The target is a protein of the glyoxalase/bleomycin resistance protein/dioxygenase superfamily, and the binder is a nanobody.

Target sequence: MTIRRVVPDIRCDDLDGSRRFYGLLGFVEVMNLGWVTTLASPSNPTAQLTLMGEDATAAVHPDMSIEVDDVDAVYATVVAAGAEIVHPLQDEEWGVRRFFVRDPNGQVVNVVGHL

Starting nanobody: EVQLVESGGGLVQAGGSLRLSCAASGFTISNAAIYWYRQAPGKEREWVAAISNGGSTYYADSVKGRFTISRDNSKNTVYLQMNSLKPEDTAVYYCNVWDYYSPYGSEQYWGQGTQVTVSS

Structure prediction before any mutation:
Amino acid sequence: MTIRRVVPDIRCDDLDGSRRFYGLLGFVEVMNLGWVTTLASPSNPTAQLTLMGEDATAAVHPDMSIEVDDVDAVYATVVAAGAEIVHPLQDEEWGVRRFFVRDPNGQVVNVVGHL
Amino acid sequence: EVQLVESGGGLVQAGGSLRLSCAASGFTISNAAIYWYRQAPGKEREWVAAISNGGSTYYADSVKGRFTISRDNSKNTVYLQMNSLKPEDTAVYYCNVWDYYSPYGSEQYWGQGTQVTVSS
């Protein structure tokens, strides 16, 4: 069971302003699907973050995404530990399998794998 | 199987031009960001250029104004037009593709590289 990436998910009321701010830090836009924009370091593309507007696909906005190689195994582990599931484990139409879980501090973690 | 094949490298005199291609198969580049990197002998790999899925382009300072990255999604191919080449541009050039198929996931692929040699 391997963590492949950890990506901050930043809710933005001003996507353009946020894009400009992280540009000062060296991030460049690599993907834009309108309500979501991925920024990454060109010298290290795993150093990335997501800027998010309104998301109609989920009731709860995640604070970070953790990509894992076995999302079902992680799900079983966190459920066995009694963690609060806030988005059910399911396949999404764009090709990922994910669930959201709340950490002890109230942060929402999107645990995601590639289908 | 996913593959990236770079082509268009070769020997060129200083001041000349080359156009590199990166042809993708096994996936569609329309939702992908593409990077060009280069690695000269004895040096670490360095970033050269990037193009987002929406077509926004970015360049390292050392190539800005001389190199142009572009994409042709209908041919599933990315290009690097290199003008005003200098001996210090000599390197193996690699394309690197990040397939951002969702806001919460992505895949990364590398080509095998193409040699560019710029003689003085």

The site is mostly beta strands, edged by loops. The target's V28, V30 and M31 meet the binder's CDR1 and CDR2, and its P42 and P45 meet binder aromatics. CDR3 reaches across the target's W35, M52, W94 and V112, near R5, E67 and H114. Numbering runs sequentially along each chain, without an antibody scheme.

Nothing here is measured: every structure and binding effect is a computational prediction. Each step changes the parent, the leading design at that moment, and is judged against it.

Does the S106A variant show enhanced predicted affinity over the starting design? Yes, enhanced. The CDR3 serine hydrogen-bonds to the target's R5, whereas alanine only grazes R5 and E67. The binder's E107 gains a salt bridge with the target's R4, though it also nears the like-charged E67. That bridge may outweigh the lost bond. S106A is carried forward.

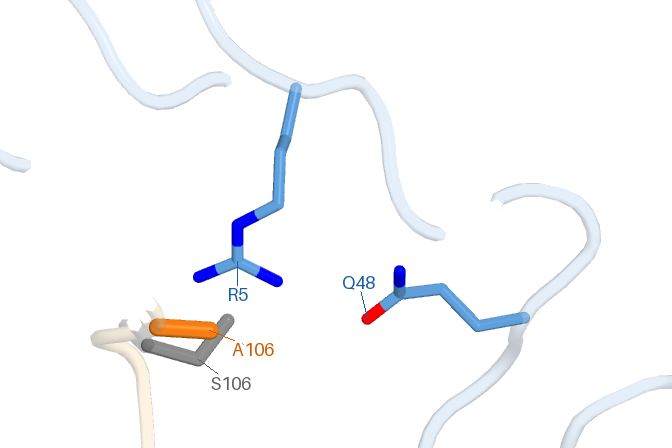
S106A beside the target's R5 and Q48, with the old side chain gray, the new one orange and target residues blue. Each close-up shows one of several predicted models, with close polar atoms joined by dashes; only those that persist from model to model count as bonds in the text.

True or false: Y100R changes binding very little? False; predicted binding deteriorates. This CDR3 tyrosine lies against the target's V30, M31 and T38, while arginine just brushes M31. A flexible, charged chain is probably a poor substitute for a ring on this largely nonpolar patch. The parent stays.

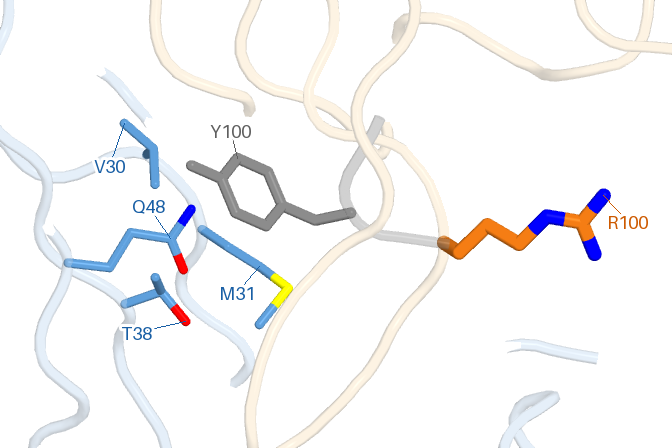
Y100R with the target's V30, M31, T38 and Q48.

Weaker or stronger: the binder with S52G and Y104F? Stronger, by prediction. In CDR2, glycine gives up most of the serine's contact with the target's V30. In CDR3, phenylalanine loses the tyrosine's hydrogen bond to the target's D55, but keeps the backbone bond to R5 and adds W35 and V112 to its contacts with M52 and W94. The binder's Y101 also gains a hydrogen bond to the target's E67. Hydrophobic surroundings plausibly suit the plain ring, though this step cannot divide the credit. Both changes enter the parent.

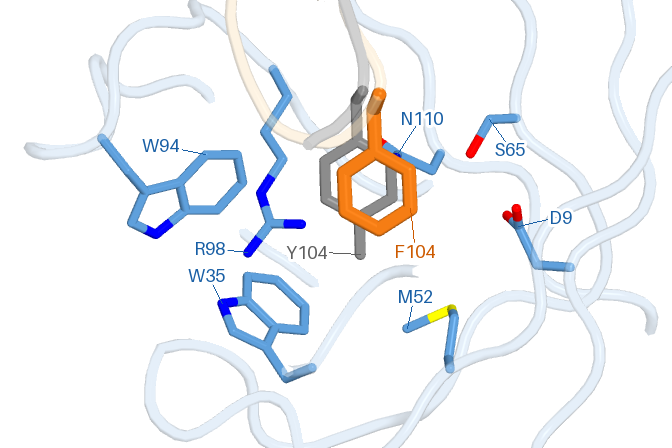
Y104F with the target's D9, W35, M52, S65, W94, R98 and N110.

How does a variant with G52S, S102N and G105L fare against this parent? It is predicted to fare worse. Serine 52 regains the target's V30, and leucine 105 in CDR3 reaches E67, V96, V112, G113 and H114, where glycine makes little contact. But the binder's S102, also in CDR3, hydrogen-bonds to the target's W94 backbone and nestles against G95, and asparagine keeps only glancing contacts there. The binder's Y58 and Y101 lose hydrogen bonds too. None of the three changes is kept.

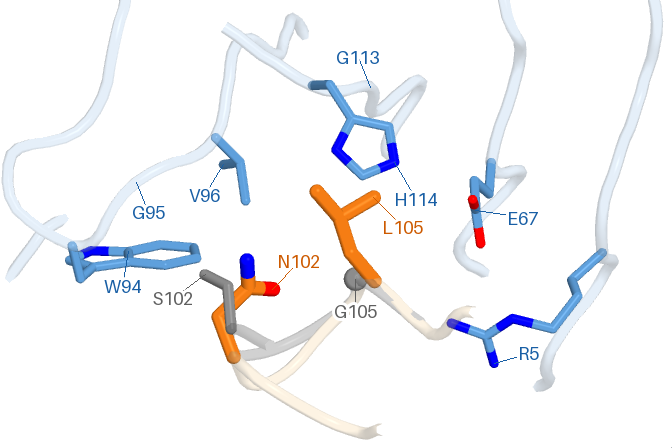
G105L and S102N with the target's R5, E67, W94, G95, V96, G113 and H114.

Do S102N and G105L, on their own, enhance affinity? No, the predicted affinity is greatly diminished. Leucine covers the same target patch, while asparagine rests against the target's W94 without the serine's backbone bond or G95 contact. The binder's Y101 again loses its bond to E67. The contacts do not explain why the drop is larger without G52S.

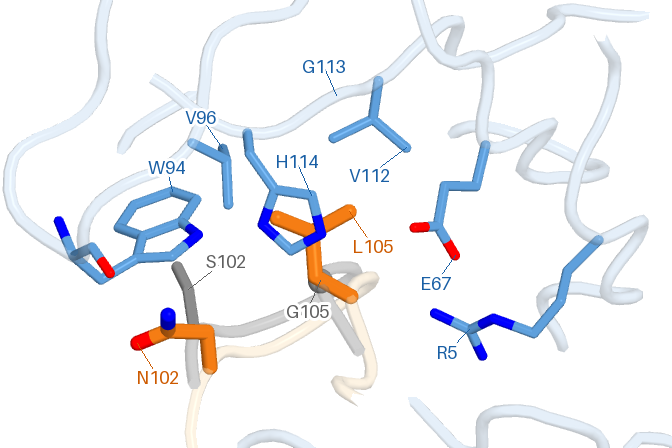
G105L and S102N with the target's R5, E67, W94, V96, V112, G113 and H114.

True or false: N53Y, Y58W and S102H together leave binding much as it is? False; modelled binding deteriorates sharply. In CDR2, N53 bonds to the backbone of the target's V30 and N32 and touches M31, while tyrosine keeps only a contact with V30. Tryptophan 58 retains the target's V28 and reaches P42, but loses the tyrosine's bond to the E29 backbone. Histidine 102 trades the W94 backbone bond for one to H114. Each position gives up a bond to the target's main chain, so any could be responsible.

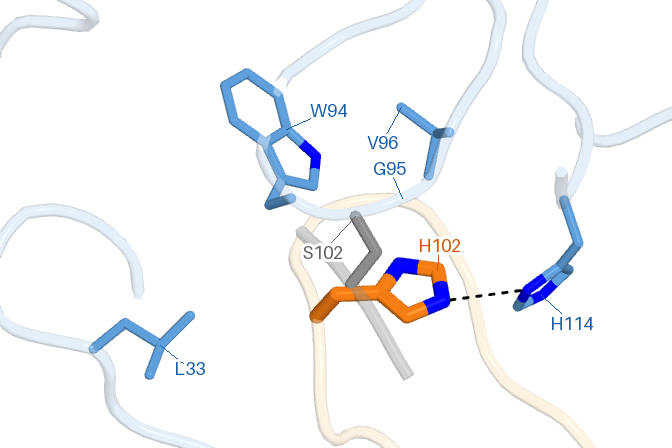
S102H with the target's L33, W94, G95, V96 and H114.

Weaker or stronger: the binder with S102N and E107K? Weaker, in the prediction. Asparagine keeps the bond to the target's W94 backbone but loses G95. Lysine 107 in CDR3 leans on the target's H114, escaping the like charge of E67 but forfeiting the salt bridge with R4. The cost of the charge reversal cannot be separated from that of the asparagine.

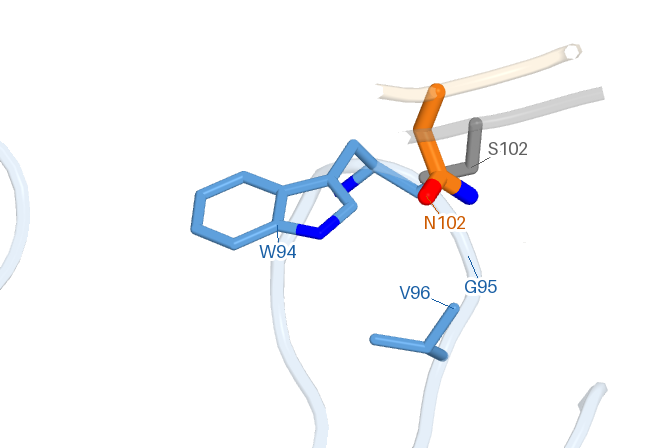
S102N with the target's W94, G95 and V96.

How does the variant with S56T and S102N compare with the parent? It is expected to fare far worse. Neither serine nor threonine at CDR2 position 56 makes lasting contact with the target. Asparagine 102 bonds to the target's W94 but leaves G95, and the binder's F104 loses its contact with W94. Suspicion falls on position 102, the one that touches the target.

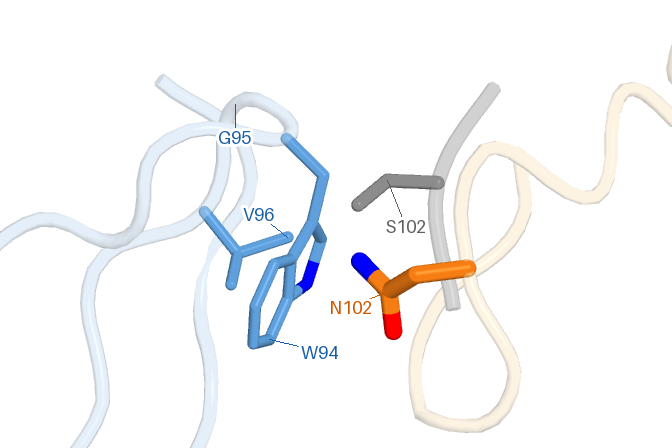
S102N with the target's W94, G95 and V96.

Does combining Y58L, S102R and A106I enhance affinity? No, computed affinity is much diminished, and the model cannot place the binder reliably. In the parent, these positions meet the target's V28 and E29, W94 and G95, and R4 and R5, respectively. Leucine lacks the tyrosine's hydroxyl, and the other two add bulk, but there are no dependable new contacts to show which matters.

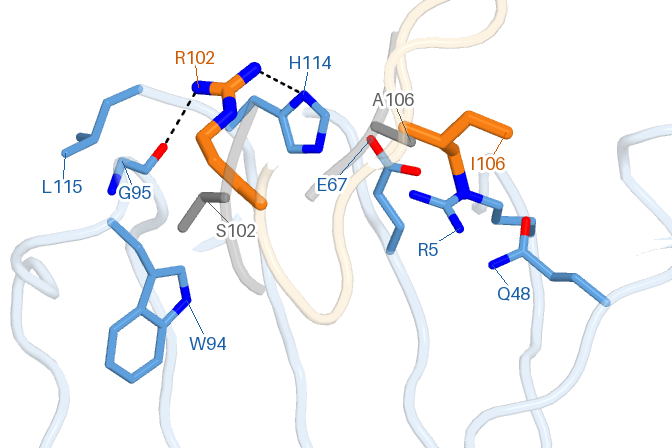
S102R and A106I with the target's R5, Q48, E67, W94, G95, H114 and L115.

True or false: S102N alone makes little difference? False; predicted binding deteriorates greatly. The bond to the target's W94 backbone survives, yet the G95 contact goes, the binder's F104 loses W94, and its Y101 loses E67. Here the change is isolated, and it could account for much of the loss in the other asparagine variants. A likely reading is that serine's small size lets the loop sit close, and a longer side chain unsettles its neighbours.

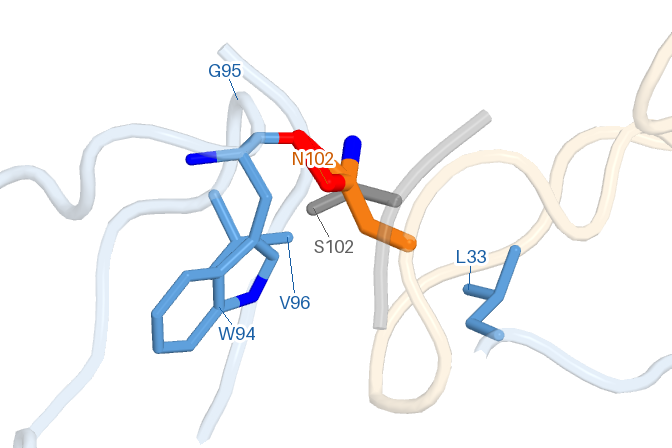
S102N with the target's L33, W94, G95 and V96.

Weaker or stronger: the binder with only G105L? Neither; the predictions are about level. Leucine replaces glycine's faint contacts with firm ones to the target's E67, V96, V112 and G113. Meanwhile, the binder's Y101 loses its bond to E67, S102 loses G95, and P103 loses V36. Gains and losses appear to cancel, and the parent stays.

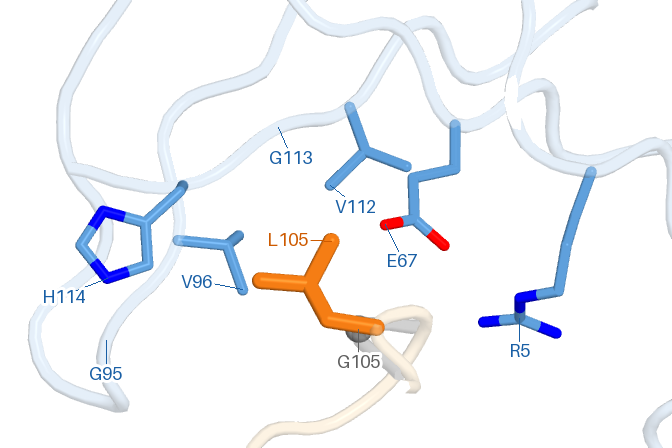
G105L with the target's R5, E67, G95, V96, V112, G113 and H114.

How does Y100M fare against the parent? Far worse, according to the model. Methionine keeps the target's M31 and T38 but misses V30, and the binder's Y58 and Y101 lose their hydrogen bonds. Since both a charged and a nonpolar chain fall short here, the broad shape of the ring seems to matter.

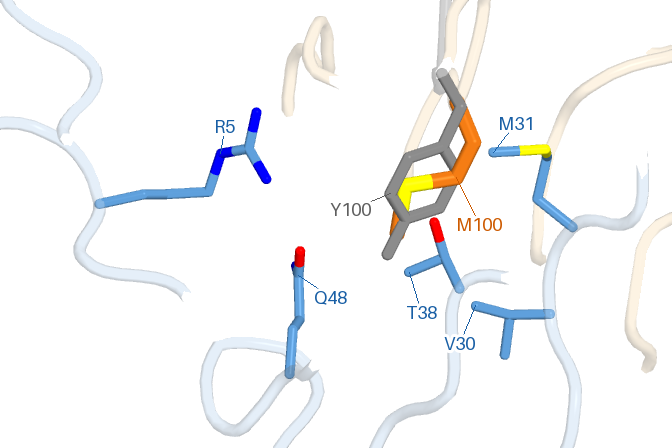
Y100M with the target's R5, V30, M31, T38 and Q48.

Does the variant with Y58S and Y101P show enhanced affinity? No, predicted affinity falls steeply. Serine 58 only skims the target's V28 and P42, without the tyrosine's bond to the E29 backbone. Proline 101 still touches the target's H114 but cannot donate a hydrogen bond to E67, and it may constrain CDR3. Either change could drive the loss.

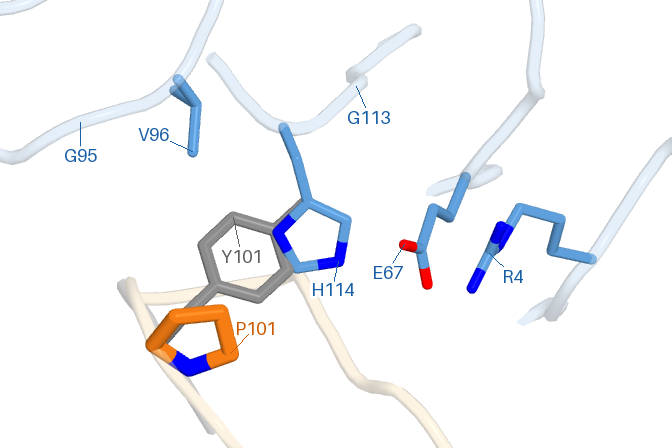
Y101P with the target's R4, E67, G95, V96, G113 and H114.

True or false: G52S with G105L changes binding very little? True, as predicted here. Serine recovers the target's V30, leucine spans its patch from E67 to H114, and the backbone of the binder's A106 bonds to E67. The losses at the binder's Y101, S102 and P103 match those with G105L alone. Position 52 thus seems to matter little here, hinting that Y104F supplied the earlier gain. The parent is unchanged.

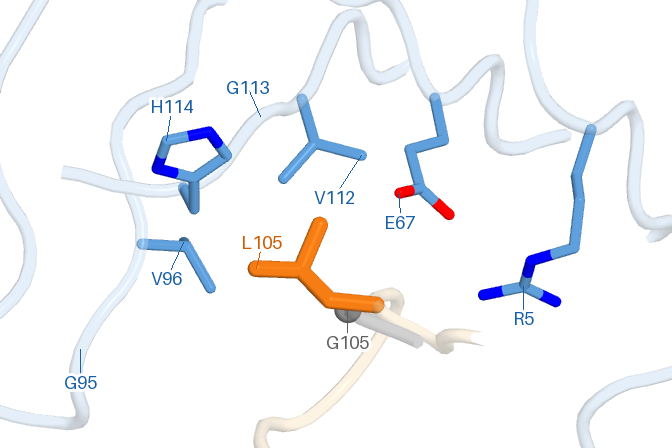
G105L with the target's R5, E67, G95, V96, V112, G113 and H114.

Weaker or stronger: the binder with N31P, A33I and Y58K? Much weaker by prediction, with no trustworthy bound arrangement. In the parent, CDR1's N31 touches the target's L33, A33 touches V30, and CDR2's Y58 meets V28 and E29. Proline restricts the backbone, isoleucine adds bulk and lysine removes a ring, but their separate effects are unknown.

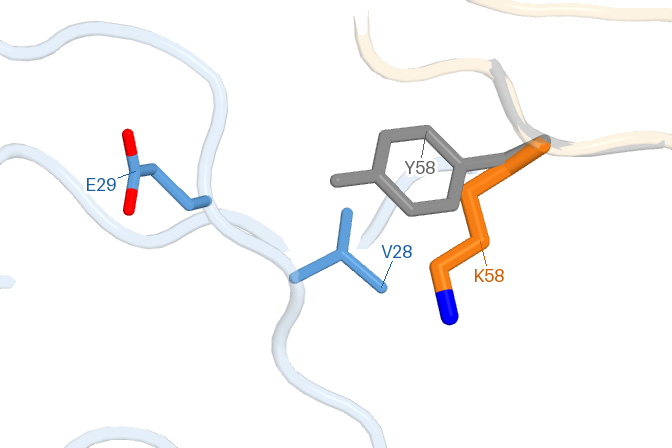
Y58K, with the variant laid onto the parent's pose, beside the target's V28 and E29.

How does the variant with G52S, Y101K and G105L fare? It is predicted to fare better. Serine again meets the target's V30, and leucine covers E67, V96, V112, G113 and H114. Lysine 101 makes no lasting contact, giving up the tyrosine's hold on E67 and H114. The binder's Y37, A106 and E107 gain hydrogen bonds to the target's P42 backbone, E67 and H114, respectively, while its W98 loses R5 and S102 loses its close fit against G95.

Because G52S with G105L is neutral, Y101K makes the difference in this setting. Perhaps the tyrosine competes with leucine for the same patch, or lysine's charge favors the nearby E67; the contacts do not settle it. All three changes are kept.

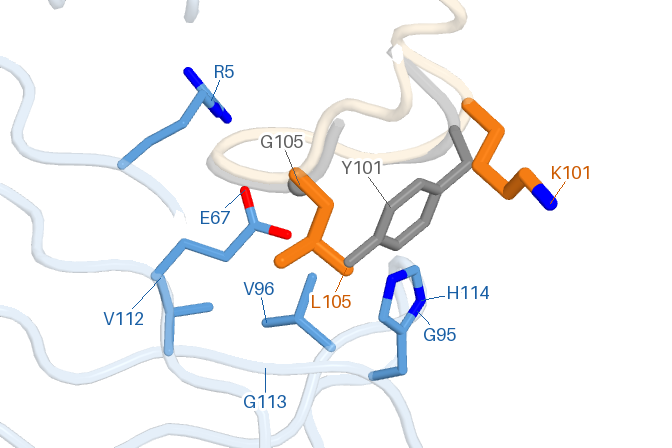
G105L and Y101K with the target's R5, E67, G95, V96, V112, G113 and H114.

This design is the best overall, with a confidently modelled interface and far better predicted binding than the start. It carries Y101K, Y104F, G105L and S106A, with position 52 back to serine.

Final nanobody: EVQLVESGGGLVQAGGSLRLSCAASGFTISNAAIYWYRQAPGKEREWVAAISNGGSTYYADSVKGRFTISRDNSKNTVYLQMNSLKPEDTAVYYCNVWDYKSPFLAEQYWGQGTQVTVSS

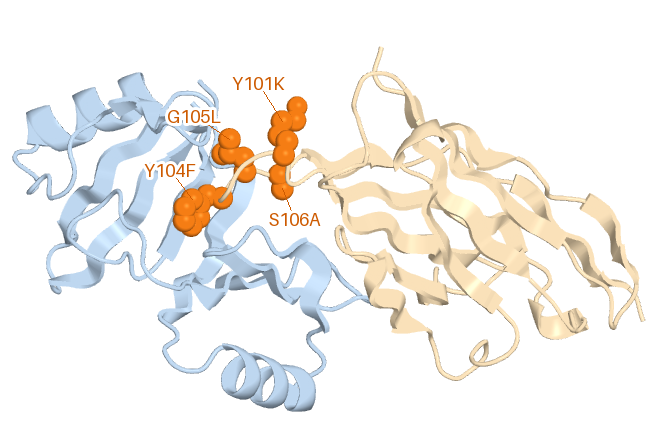
The whole final complex, with the target pale blue, the binder pale orange and side chains that differ from the start as orange spheres.

So what does this target want? The predictions favor a CDR3 with tyrosine at 100 over the target's V30, M31 and T38, a small serine at 102 beside its W94 and G95, and phenylalanine at 104 among its W35, M52, W94 and V112. They favor alanine over serine at 106, with E107 retained next to the target's R4. Leucine at 105, against the target's V96 and V112, pays off only in the design that also has lysine at 101.

Outside CDR3, the favored designs keep N53 and Y58 bonded to the target's backbone between E29 and N32, and Y35, Y37 and W47 against its P42 loop. Binder position 52 accepts serine or glycine. The predictions argue most clearly against replacing the ring at 100 with a flexible chain, or enlarging 102. Every variant replacing Y58 also scores poorly, though always alongside other changes.